The site on this DUF4136 domain-containing protein from Acidobacteriota is mostly greasy. Helices, strands and a loop present leucines, valines and alanines, with a few charged and hydroxyl-bearing side chains among them. A binder has to cover that hydrocarbon without crowding it or leaving the polar groups unpartnered.

The target sequence: MGISRLAAIMLSSLALAVSPAFAQSPATTDDYVPITGAQRAEWVVDGTIGLRGLGVGVIADAWQTAWNTPEEWGRGWSGVGKRYVSREAYVTISNSVEAGLGAIWGEEPRYIPARRGSLRWRAAYAAKTVVLAQRRDGRLAPAWGRYAGNVVNNIVENAWLPPSATTTRDTVVRSATGLLGRLGANLLEEFWPDIKRRLHR

The starting design, an 80-residue minibinder: DDDYEKYKKEAEKYFKKLEKLYKDIKKKGKVTDKDLITMYILFMNLLTAIAMIDIYEDDDYDKYAKRYLKMLKKFIKLFQ

A model of the two together, with the target as the first chain:
């Protein structure tokens, strides 16, 4: 993938939570129950080896294999395996940092679905909570632990990635596209009950 | 204790820094690795500030969101 395309992907990813047509976000999440330490650990485990985590991992692996990124790993089954193991390590590190730092100031790592609202409002909420997270009182605030998890993970990942994937450009791009992944996960969690009802009616 | 004014001030700060970065990149004719890191940091902080503005004052969100997307489009053109 060319450098111009990678940079364009980075910048396009940064457009994700912003739309002039989107309506208000709530200041506080009603009926919010603060996450416990056990639930933080469970969230890390579920996000790493849960069914949705595994499904997203297979898609991400197929995408990287199709583009032969990193090229040192090739398109064969060995390359598929290396990409899968790398992703599992990356998700574990990112989620552990977010959960651990968030425990210090009460930052919510889970997506907390909107209780009610129009489809448009719910989508806007899912998008904005990519960069925002509830504190213990339910108030939305900057997700500093999430940002740290994203950055630390992409730096640490360079310790095992081959040279073609460890450039500053690759590190920044991975950080930015992680936001798209979170957006997708938030939208899925928000609308999954609606999707399931339509599939099983 | 006026968090809304804080995030408005931060948004204006990051817009100014992004405009300066854009001009510097245009002047030198290339995008360095340091520029990429700076872009990411500035856009992430700006996005966060705009999202916080929305929480405290709805009417200003649309203004800042449009400016954000306009700035982002300018930077995307640097790679086309």
């Amino acid at each position: 993938m060319g450098i111009s395309r990678l940079a364009a992907i980075m910048l396009s990813s940064l457009a994700l939570a912003v739309s002039p047509a989107f309506a208000q976000s709530p200041a506080t999440t009603d009926d919010y129950v603060p996450i416990t330490g056990a639930q933080r650990a469970e969230w890390v485990v579920d996000g790493t080896i849960g069914l949705r985590g595994l499904g997203v991992g297979v898609i991400a692996d197929a995408w990287q294999t199709a583009w032969n990124t990193p090229e040192e790993w090739g398109r064969g089954w060995s390359g598929v395996g290396k990409r899968y193991v790398s992703r599992e390590a990356y998700v574990t590190i990112s989620n552990s940092v977010e959960a651990g730092l968030g425990a210090i100031w009460g930052e919510e790592p889970r997506y907390i679905p909107a209780r009610r609202g129009s489809l448009r409002w719910r989508a806007a909420y899912a998008a904005k909570t990519v960069v925002l997270a509830q504190r213990r009182d339910g108030r939305l605030a900057p997700a500093w632990g999430r940002y740290a998890g994203n950055v630390v993970n992409n730096i640490v990942e360079n310790a095992w990635l081959p040279p073609s994937a460890t450039t500053t450009r690759d590190t920044v791009v991975r950080s930015a596209t992680g936001l798209l992944g979170r957006l997708g996960a938030n939208l899925l969690e928000e609308f999954w009950p609606d999707i399931k009802r339509r599939l099983h009616r | 204790d006026d968090d809304y004014e804080k995030y408005k001030k931060e948004a204006e700060k990051y817009f100014k820094k992004l405009e300066k970065l854009y001009k510097d990149i245009k002047k030198k004719g290339k995008v360095t690795d340091k520029d990429l890191i700076t872009m990411y940091i500035l856009f992430m902080n700006l996005l966060t500030a705009i999202a916080m503005i929305d929480i405290y004052e709805d009417d200003d969100y649309d203004k800042y969101a449009k400016r954000y997307l306009k700035m982002l489009k300018k930077f995307i053109k640097l790679f086309q």

Its second and third helices face the target. All structures and binding outcomes here are computer predictions, not measurements. Each variant mutates the current lead, initially the starting design, and is compared with it.

## Tyr40 and Tyr68

The binder's Tyr40 lies against target Leu14, Val172, Ser175 and Ala176 and hydrogen-bonds to Asn150. Its Tyr68 rests on target Leu14 and Val18, bonding to the Leu14 backbone. Would a variant with Y40S and Y68I outcompete the current lead?

No, it is predicted to lose, and it has no reliable bound position. Both replacements give up a broad ring and a long-reaching hydroxyl, so either could be responsible.

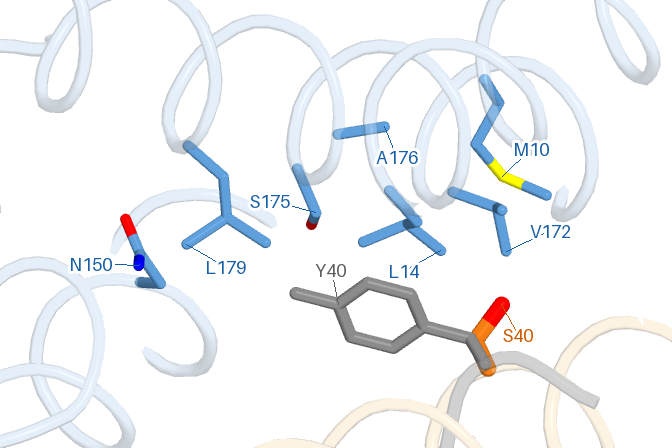
Y40S near target Leu14, Asn150 and Val172, with the old side chain gray, the new one orange and target residues blue. The close-ups each come from a single predicted structure, whose polar contacts are dashed; the discussion ignores those that don't recur across predictions.

## Lys66 and Ile76

In the third helix, Lys66 has no lasting target contact, while Ile76 touches target Leu11. How do K66M and I76V look for binding?

Unremarkable: predicted binding is about the same, and the lead stays. Met66 remains off the interface and the shorter Val76 still reaches target Leu11, which may be why little changes.

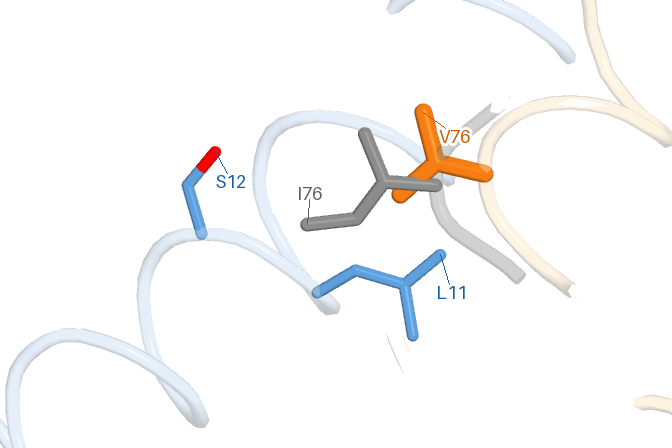
I76V beside target Leu11 and Ser12.

## Met52 and Tyr68

The binder's Met52 covers target Leu132, Ala141 and Pro142, and its Tyr68 leans on target Leu14 and Val18. Do M52Q and Y68N make a better or a worse binder?

A worse one, by prediction, with no dependable placement on the target. Both mutations bring amides to nonpolar surfaces, which probably offer little in return for the water an amide must shed.

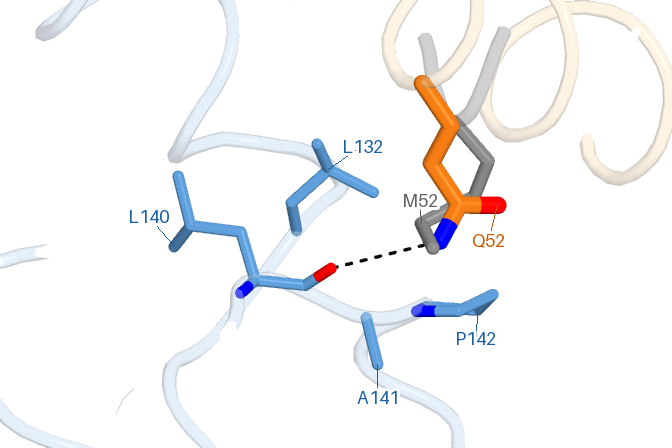
M52Q with target Leu132, Ala141 and Pro142.

## Thr48, Met52 and Asp54

The binder's Thr48 sits against target Pro142 and hydrogen-bonds to Tyr147. Met52 shares that proline, while Asp54 forms a salt bridge with target Lys128 and bonds to the Ser25 backbone. Is the effect of T48H, M52F and D54Q on affinity enhancing, neutral or detrimental?

Strongly detrimental, as computed, and the docking becomes uncertain. Two new rings may crowd the area around target Pro142, and neutral glutamine cannot form the salt bridge.

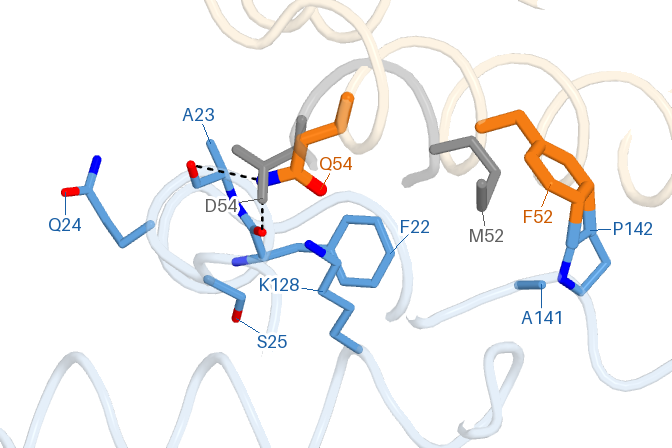
D54Q and M52F near target Ser25, Lys128 and Pro142.

## Thr48 and Tyr61

T48Y replaces the threonine bonded to target Tyr147, and Y61N replaces a third-helix tyrosine bonded to the backbone of target Ser19. If built, would this variant beat the current lead?

Probably not; it is predicted to fall far short, without a settled binding mode. Both positions can still hydrogen-bond, but reach likely matters: tyrosine is much longer than threonine, and asparagine much shorter than tyrosine.

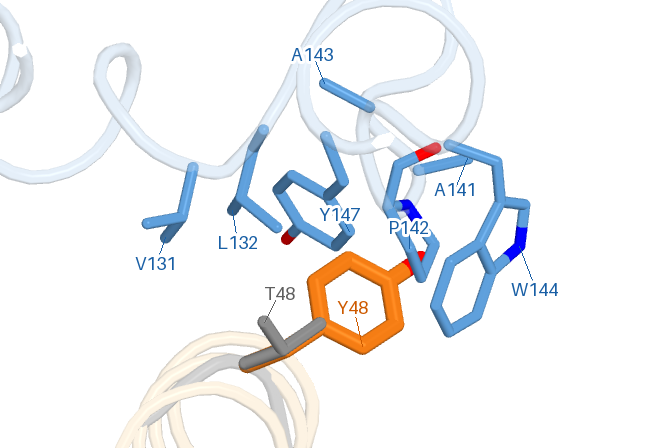
T48Y, laid onto the earlier design's pose, near target Pro142 and Tyr147.

## Tyr40 and Tyr61

These binder tyrosines hydrogen-bond to target Asn150 and Ser19, respectively, and Tyr40 also spans target Leu14 and Val172. What do Y40Q and Y61W do to binding?

They impair it in the prediction, which leaves the complex ill defined. Glutamine, like serine earlier, lacks the flat face of Tyr40, while tryptophan keeps a ring at 61 but loses the hydroxyl. Either loss could matter.

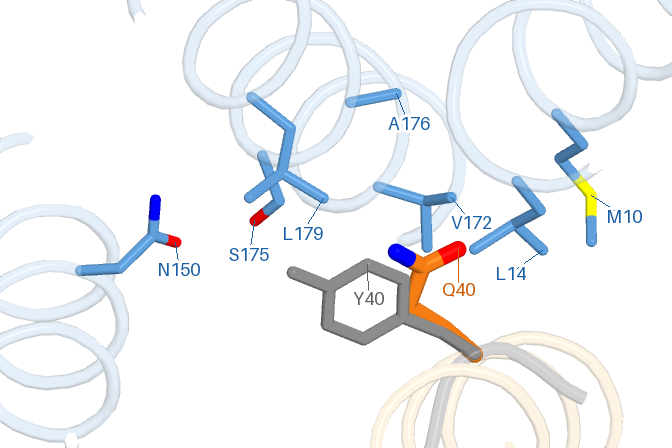
Y40Q among target Leu14, Asn150, Val172 and Leu179.

## Leu36, Phe43, Tyr61 and Phe79

The binder's Leu36 meets target Arg169, Phe43 covers target Leu11 and Leu14, Tyr61 bonds to target Ser19, and Phe79 lies over target Ser4, Ala7 and Leu11. Would L36V, F43L, Y61F and F79Y together outcompete the current lead?

No, they are expected to lose heavily, and no trustworthy arrangement emerges. Each swap looks conservative, but Phe61 cannot make the tyrosine's hydrogen bond. That is one candidate cause among four mutations.

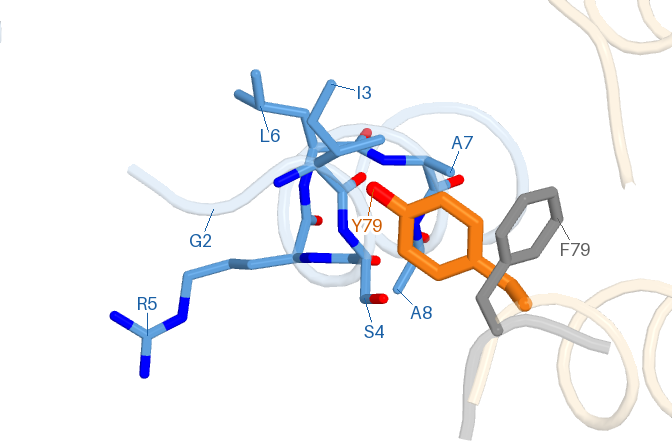
F79Y, laid onto the earlier design's pose, beside target Ser4, Ala7 and Ala8.

## Leu36, Thr48, Asp54 and Lys66

In the second helix, Leu36 touches target Arg169, Thr48 bonds to target Tyr147, and Asp54 pairs with target Lys128. Lys66, in the third, is unengaged. How do L36Y, T48I, D54Y and K66I look?

Poor; predicted binding deteriorates, and the binder's position is in doubt. The added hydrophobic bulk apparently fails to make up for removing the Thr48 hydroxyl and the Asp54 charge.

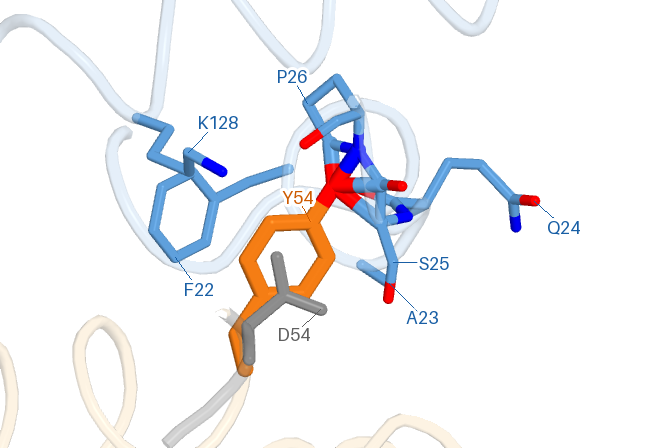
D54Y near target Phe22, Ser25 and Lys128.

## Thr48, Tyr61 and Asp62

The binder's Thr48 and Tyr61 bond to target Tyr147 and Ser19, while Asp62 only grazes target Pro20 and Phe22. Do T48L, Y61F and D62E yield a better or a worse binder?

A much worse binder, computationally, with no convincing fit. Two hydrogen-bonding hydroxyls vanish at once, a likelier cause than lengthening a peripheral acid.

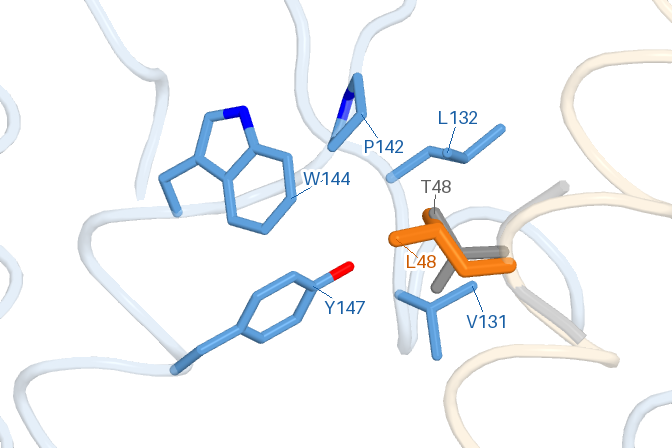
T48L near target Leu132, Pro142 and Tyr147.

## Ala51 and Ile55

A turn apart in the second helix, Ala51 touches target Leu132, and Ile55 touches target Ala27, Leu132 and Leu140. How should we classify the effect of A51L and I55V on affinity?

Enhancing, as predicted, so this becomes the current lead. Leu51 reaches target Ala17 and Lys128 as well as Leu132, while Val55 retains only target Leu140. Leucine plausibly fills space that alanine left empty, and valine may make room for it, though neither is tested alone.

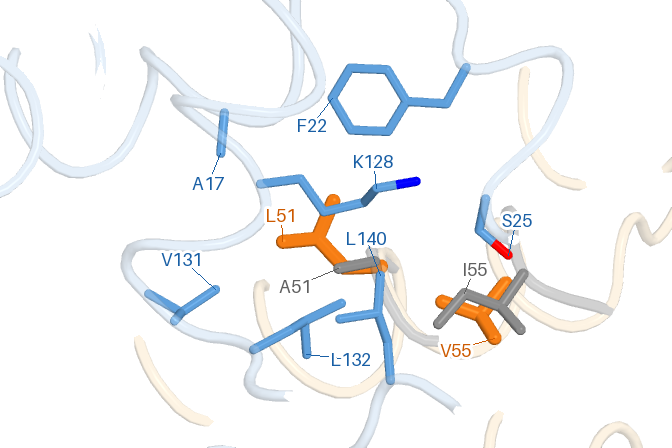
A51L and I55V with target Ala17, Lys128, Leu132 and Leu140.

## Phe43 and Leu69

The binder's Phe43 lies on target Leu11 and Leu14, and its Leu69 on target Ala15 and Val18. Would a variant carrying F43N and L69F beat the current lead?

Most likely yes, the prediction says, and both mutations carry forward. Phe69 keeps the old contacts and extends to target Ser19 and Pro20. Asn43 holds only target Leu11, but the binder's Leu36 and Met39 now meet target Ala7. The gain may come from the wider ring at 69, or from the helices resettling around a smaller residue at 43.

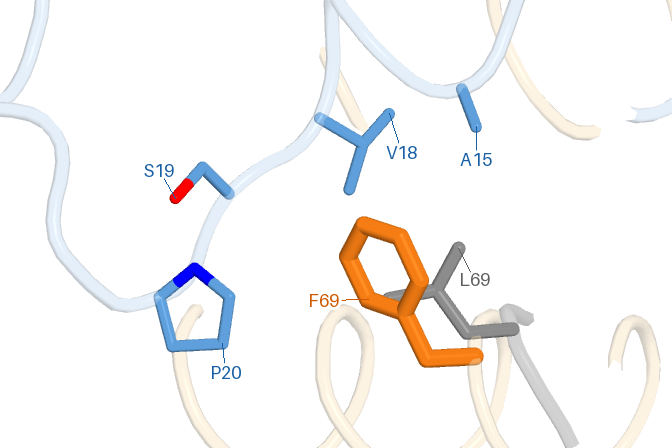
L69F against target Ala15, Val18, Ser19 and Pro20.

## Leu51, Asp54, Leu72 and Ile76

The binder's Leu51 now nestles among target Ala17, Lys128, Val131 and Leu132, and Asp54 pairs with that lysine. Leu72 touches target Leu11, and Ile76 skims target Ala8 and Ser12. What do L51F, D54E, L72M and I76L mean for binding?

They weaken it, as modelled. Phe51 spreads to target Val18, Ala21 and Phe22, Glu54 keeps the salt bridge, and Leu76 meets target Ala8 and Leu11. However, Met72 loosens from target Leu11, and the binder's Asp33, Leu36 and Ile37 each lose a contact. Extra bulk at one end of the second helix may shift the other.

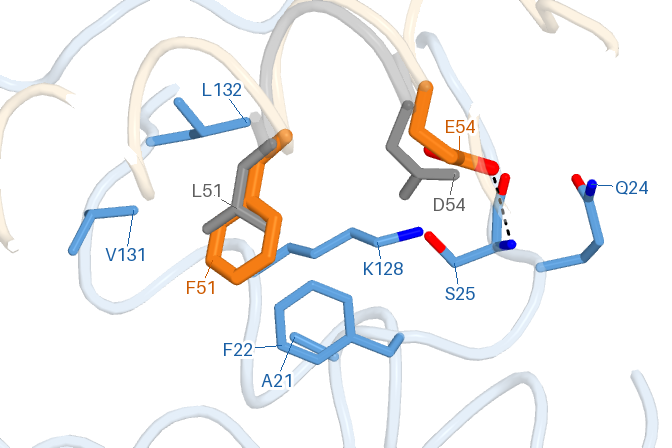
L51F and D54E near target Phe22, Ser25, Lys128 and Leu132.

## Lys17, Thr32, Ile53 and Asp59

Of these binder residues, only Thr32, in a loop, comes near the target, brushing its Ile3. Would K17E, T32S, I53V and D59P outcompete the current lead?

Yes, they are predicted to, and the variant takes over. Ser32 still just brushes target Ile3 and the others stay clear, though the binder's Tyr68 gains a hydrogen bond to the target Leu11 backbone. The contacts explain little here. Proline may suit the start of the third helix.

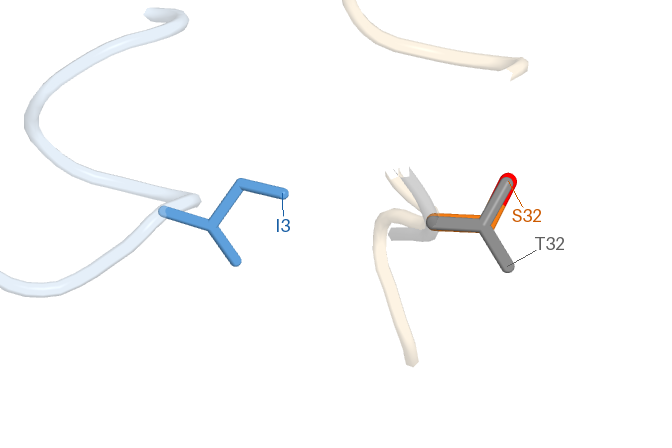
T32S beside target Ile3.

## Asp1, Tyr4 and Phe79

The binder's Asp1 and Tyr4 make no regular target contact, while Phe79 rests on target Ser4, Ala7 and Ala8. How do D1S, Y4L and F79L look?

Promising: computed binding improves, and all three join the lead. Leu79 touches the same residues, Ser1 and Leu4 stay off the interface, and the binder's Asp33 regains contact with target Thr168. Leucine evidently suffices against these small side chains, but the source of the gain is unclear.

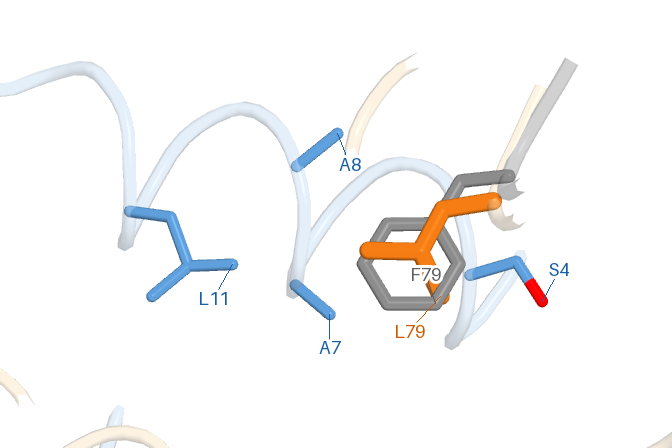
F79L with target Ser4, Ala7, Ala8 and Leu11.

## Met44 and Phe69

The binder's Met44 stretches between target Leu14 and Leu179, and its Phe69 covers target Ala15 and Val18. Is the binder better or worse with M44V and F69I?

Far worse, by prediction. Val44 scarcely reaches target Leu179, Ile69 keeps only target Val18, and the salt bridge from binder Asp33 to target Arg169 disappears. These shorter, beta-branched side chains probably leave gaps.

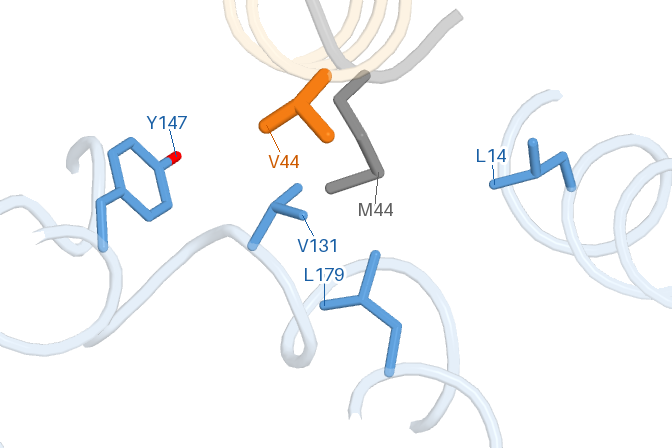
M44V near target Leu14, Tyr147 and Leu179.

## Glu10, Ile37 and Tyr56

The binder's Ile37 lies against target Thr168 and Val172, while Glu10 and Tyr56 have no consistent target partner. Are E10L, I37K and Y56F enhancing, neutral or detrimental?

Neutral for predicted affinity, so the lead is unchanged. Lys37 keeps both contacts, presumably through its hydrocarbon stem. Leu10 stays away, and Phe56 only grazes target Arg139.

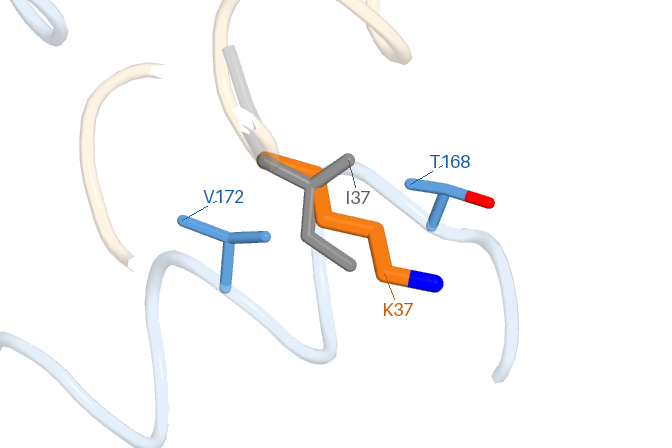
I37K beside target Thr168 and Val172.

## Leu36, Met39 and Leu51

The binder's Leu36 now contacts target Ile3, Ala7, Met10, Arg169 and Val172. Met39 covers target Ala7, Met10 and Leu11, and Leu51 sits by target Ala17 and Leu132. Would L36E, M39I and L51Y, if built, beat the current lead?

Probably not; the variant is expected to fall far short. Glu36 keeps only faint contact with target Arg169 and Val172, Ile39 disengages, and Tyr51 trades target Ala17 for Val18. Despite the nearby arginine, position 36 seems to face a mainly nonpolar patch that suits a carboxylate poorly.

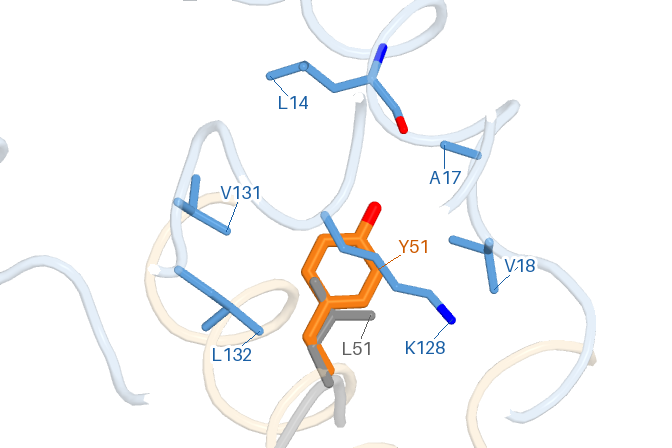
L51Y among target Ala17, Val18, Lys128 and Leu132.

## Tyr7, Met52 and Tyr61

The binder's Tyr7 skims target Pro142, Met52 covers target Leu132, Ala141 and Pro142, and Tyr61 bonds to the backbone of target Val18 and Ser19. What do Y7M, M52Y and Y61N do to binding?

They impair it in the model. Met7 settles against target Pro142, but Tyr52 loses target Leu132, Asn61 lets go entirely, and binder Thr48 loses its bond to target Tyr147. Asparagine is probably too short, and a rigid ring at 52 may fit less well than flexible methionine.

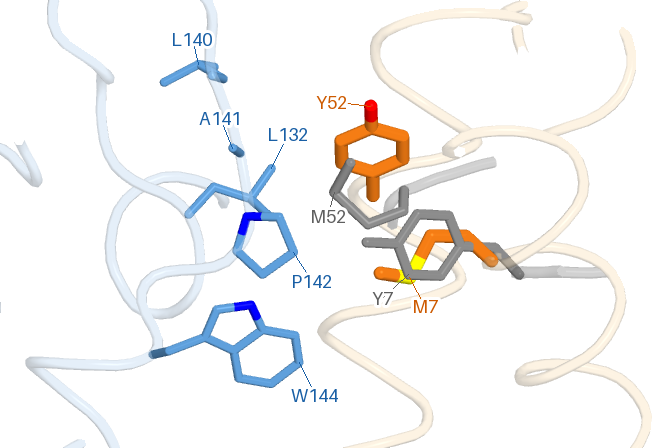
M52Y and Y7M near target Leu132, Pro142 and Trp144.

## What this target wants

The best design is the lead that emerges with D1S, Y4L and F79L, and it also carries A51L, I55V, F43N, L69F, K17E, T32S, I53V and D59P. It is predicted to bind far better than the start, with a confidently modelled interface.

Its sequence: SDDLEKYKKEAEKYFKELEKLYKDIKKKGKVSDKDLITMYILNMNLLTAILMVDVYEDPDYDKYAKRYFKMLKKFIKLLQ

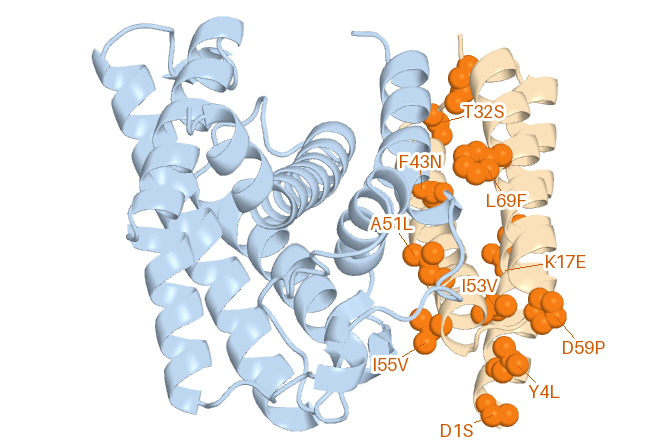
The final complex, with the target pale blue, the binder pale orange and side chains that differ from the start as orange spheres.

Since mutations always come in groups, preferences at single positions are inferences. The predictions favor a well-fitted hydrophobic face on the binder's second helix: Leu36 and Met39 over target Ala7 and Met10, the Tyr40 ring by target Val172, long Met44 reaching target Leu179, and Leu51 and flexible Met52 around target Leu132. On the third helix, they favor rings at 68 and 69 against target Val18.

They also favor keeping the binder's polar anchors: small Thr48 for target Tyr147, the far-reaching hydroxyl of Tyr61 for the target backbone at Ser19, and Asp33 and Asp54 for target Arg169 and Lys128. Binder positions 37 and 76 look more forgiving, and 43, 55 and 79 can accept smaller side chains.

The changes to avoid, on these predictions, are larger residues at 48, rings at 51 or 52, a charge at 36, short branched residues at 39, 44 or 69, and replacing the tyrosines at 40, 61 and 68.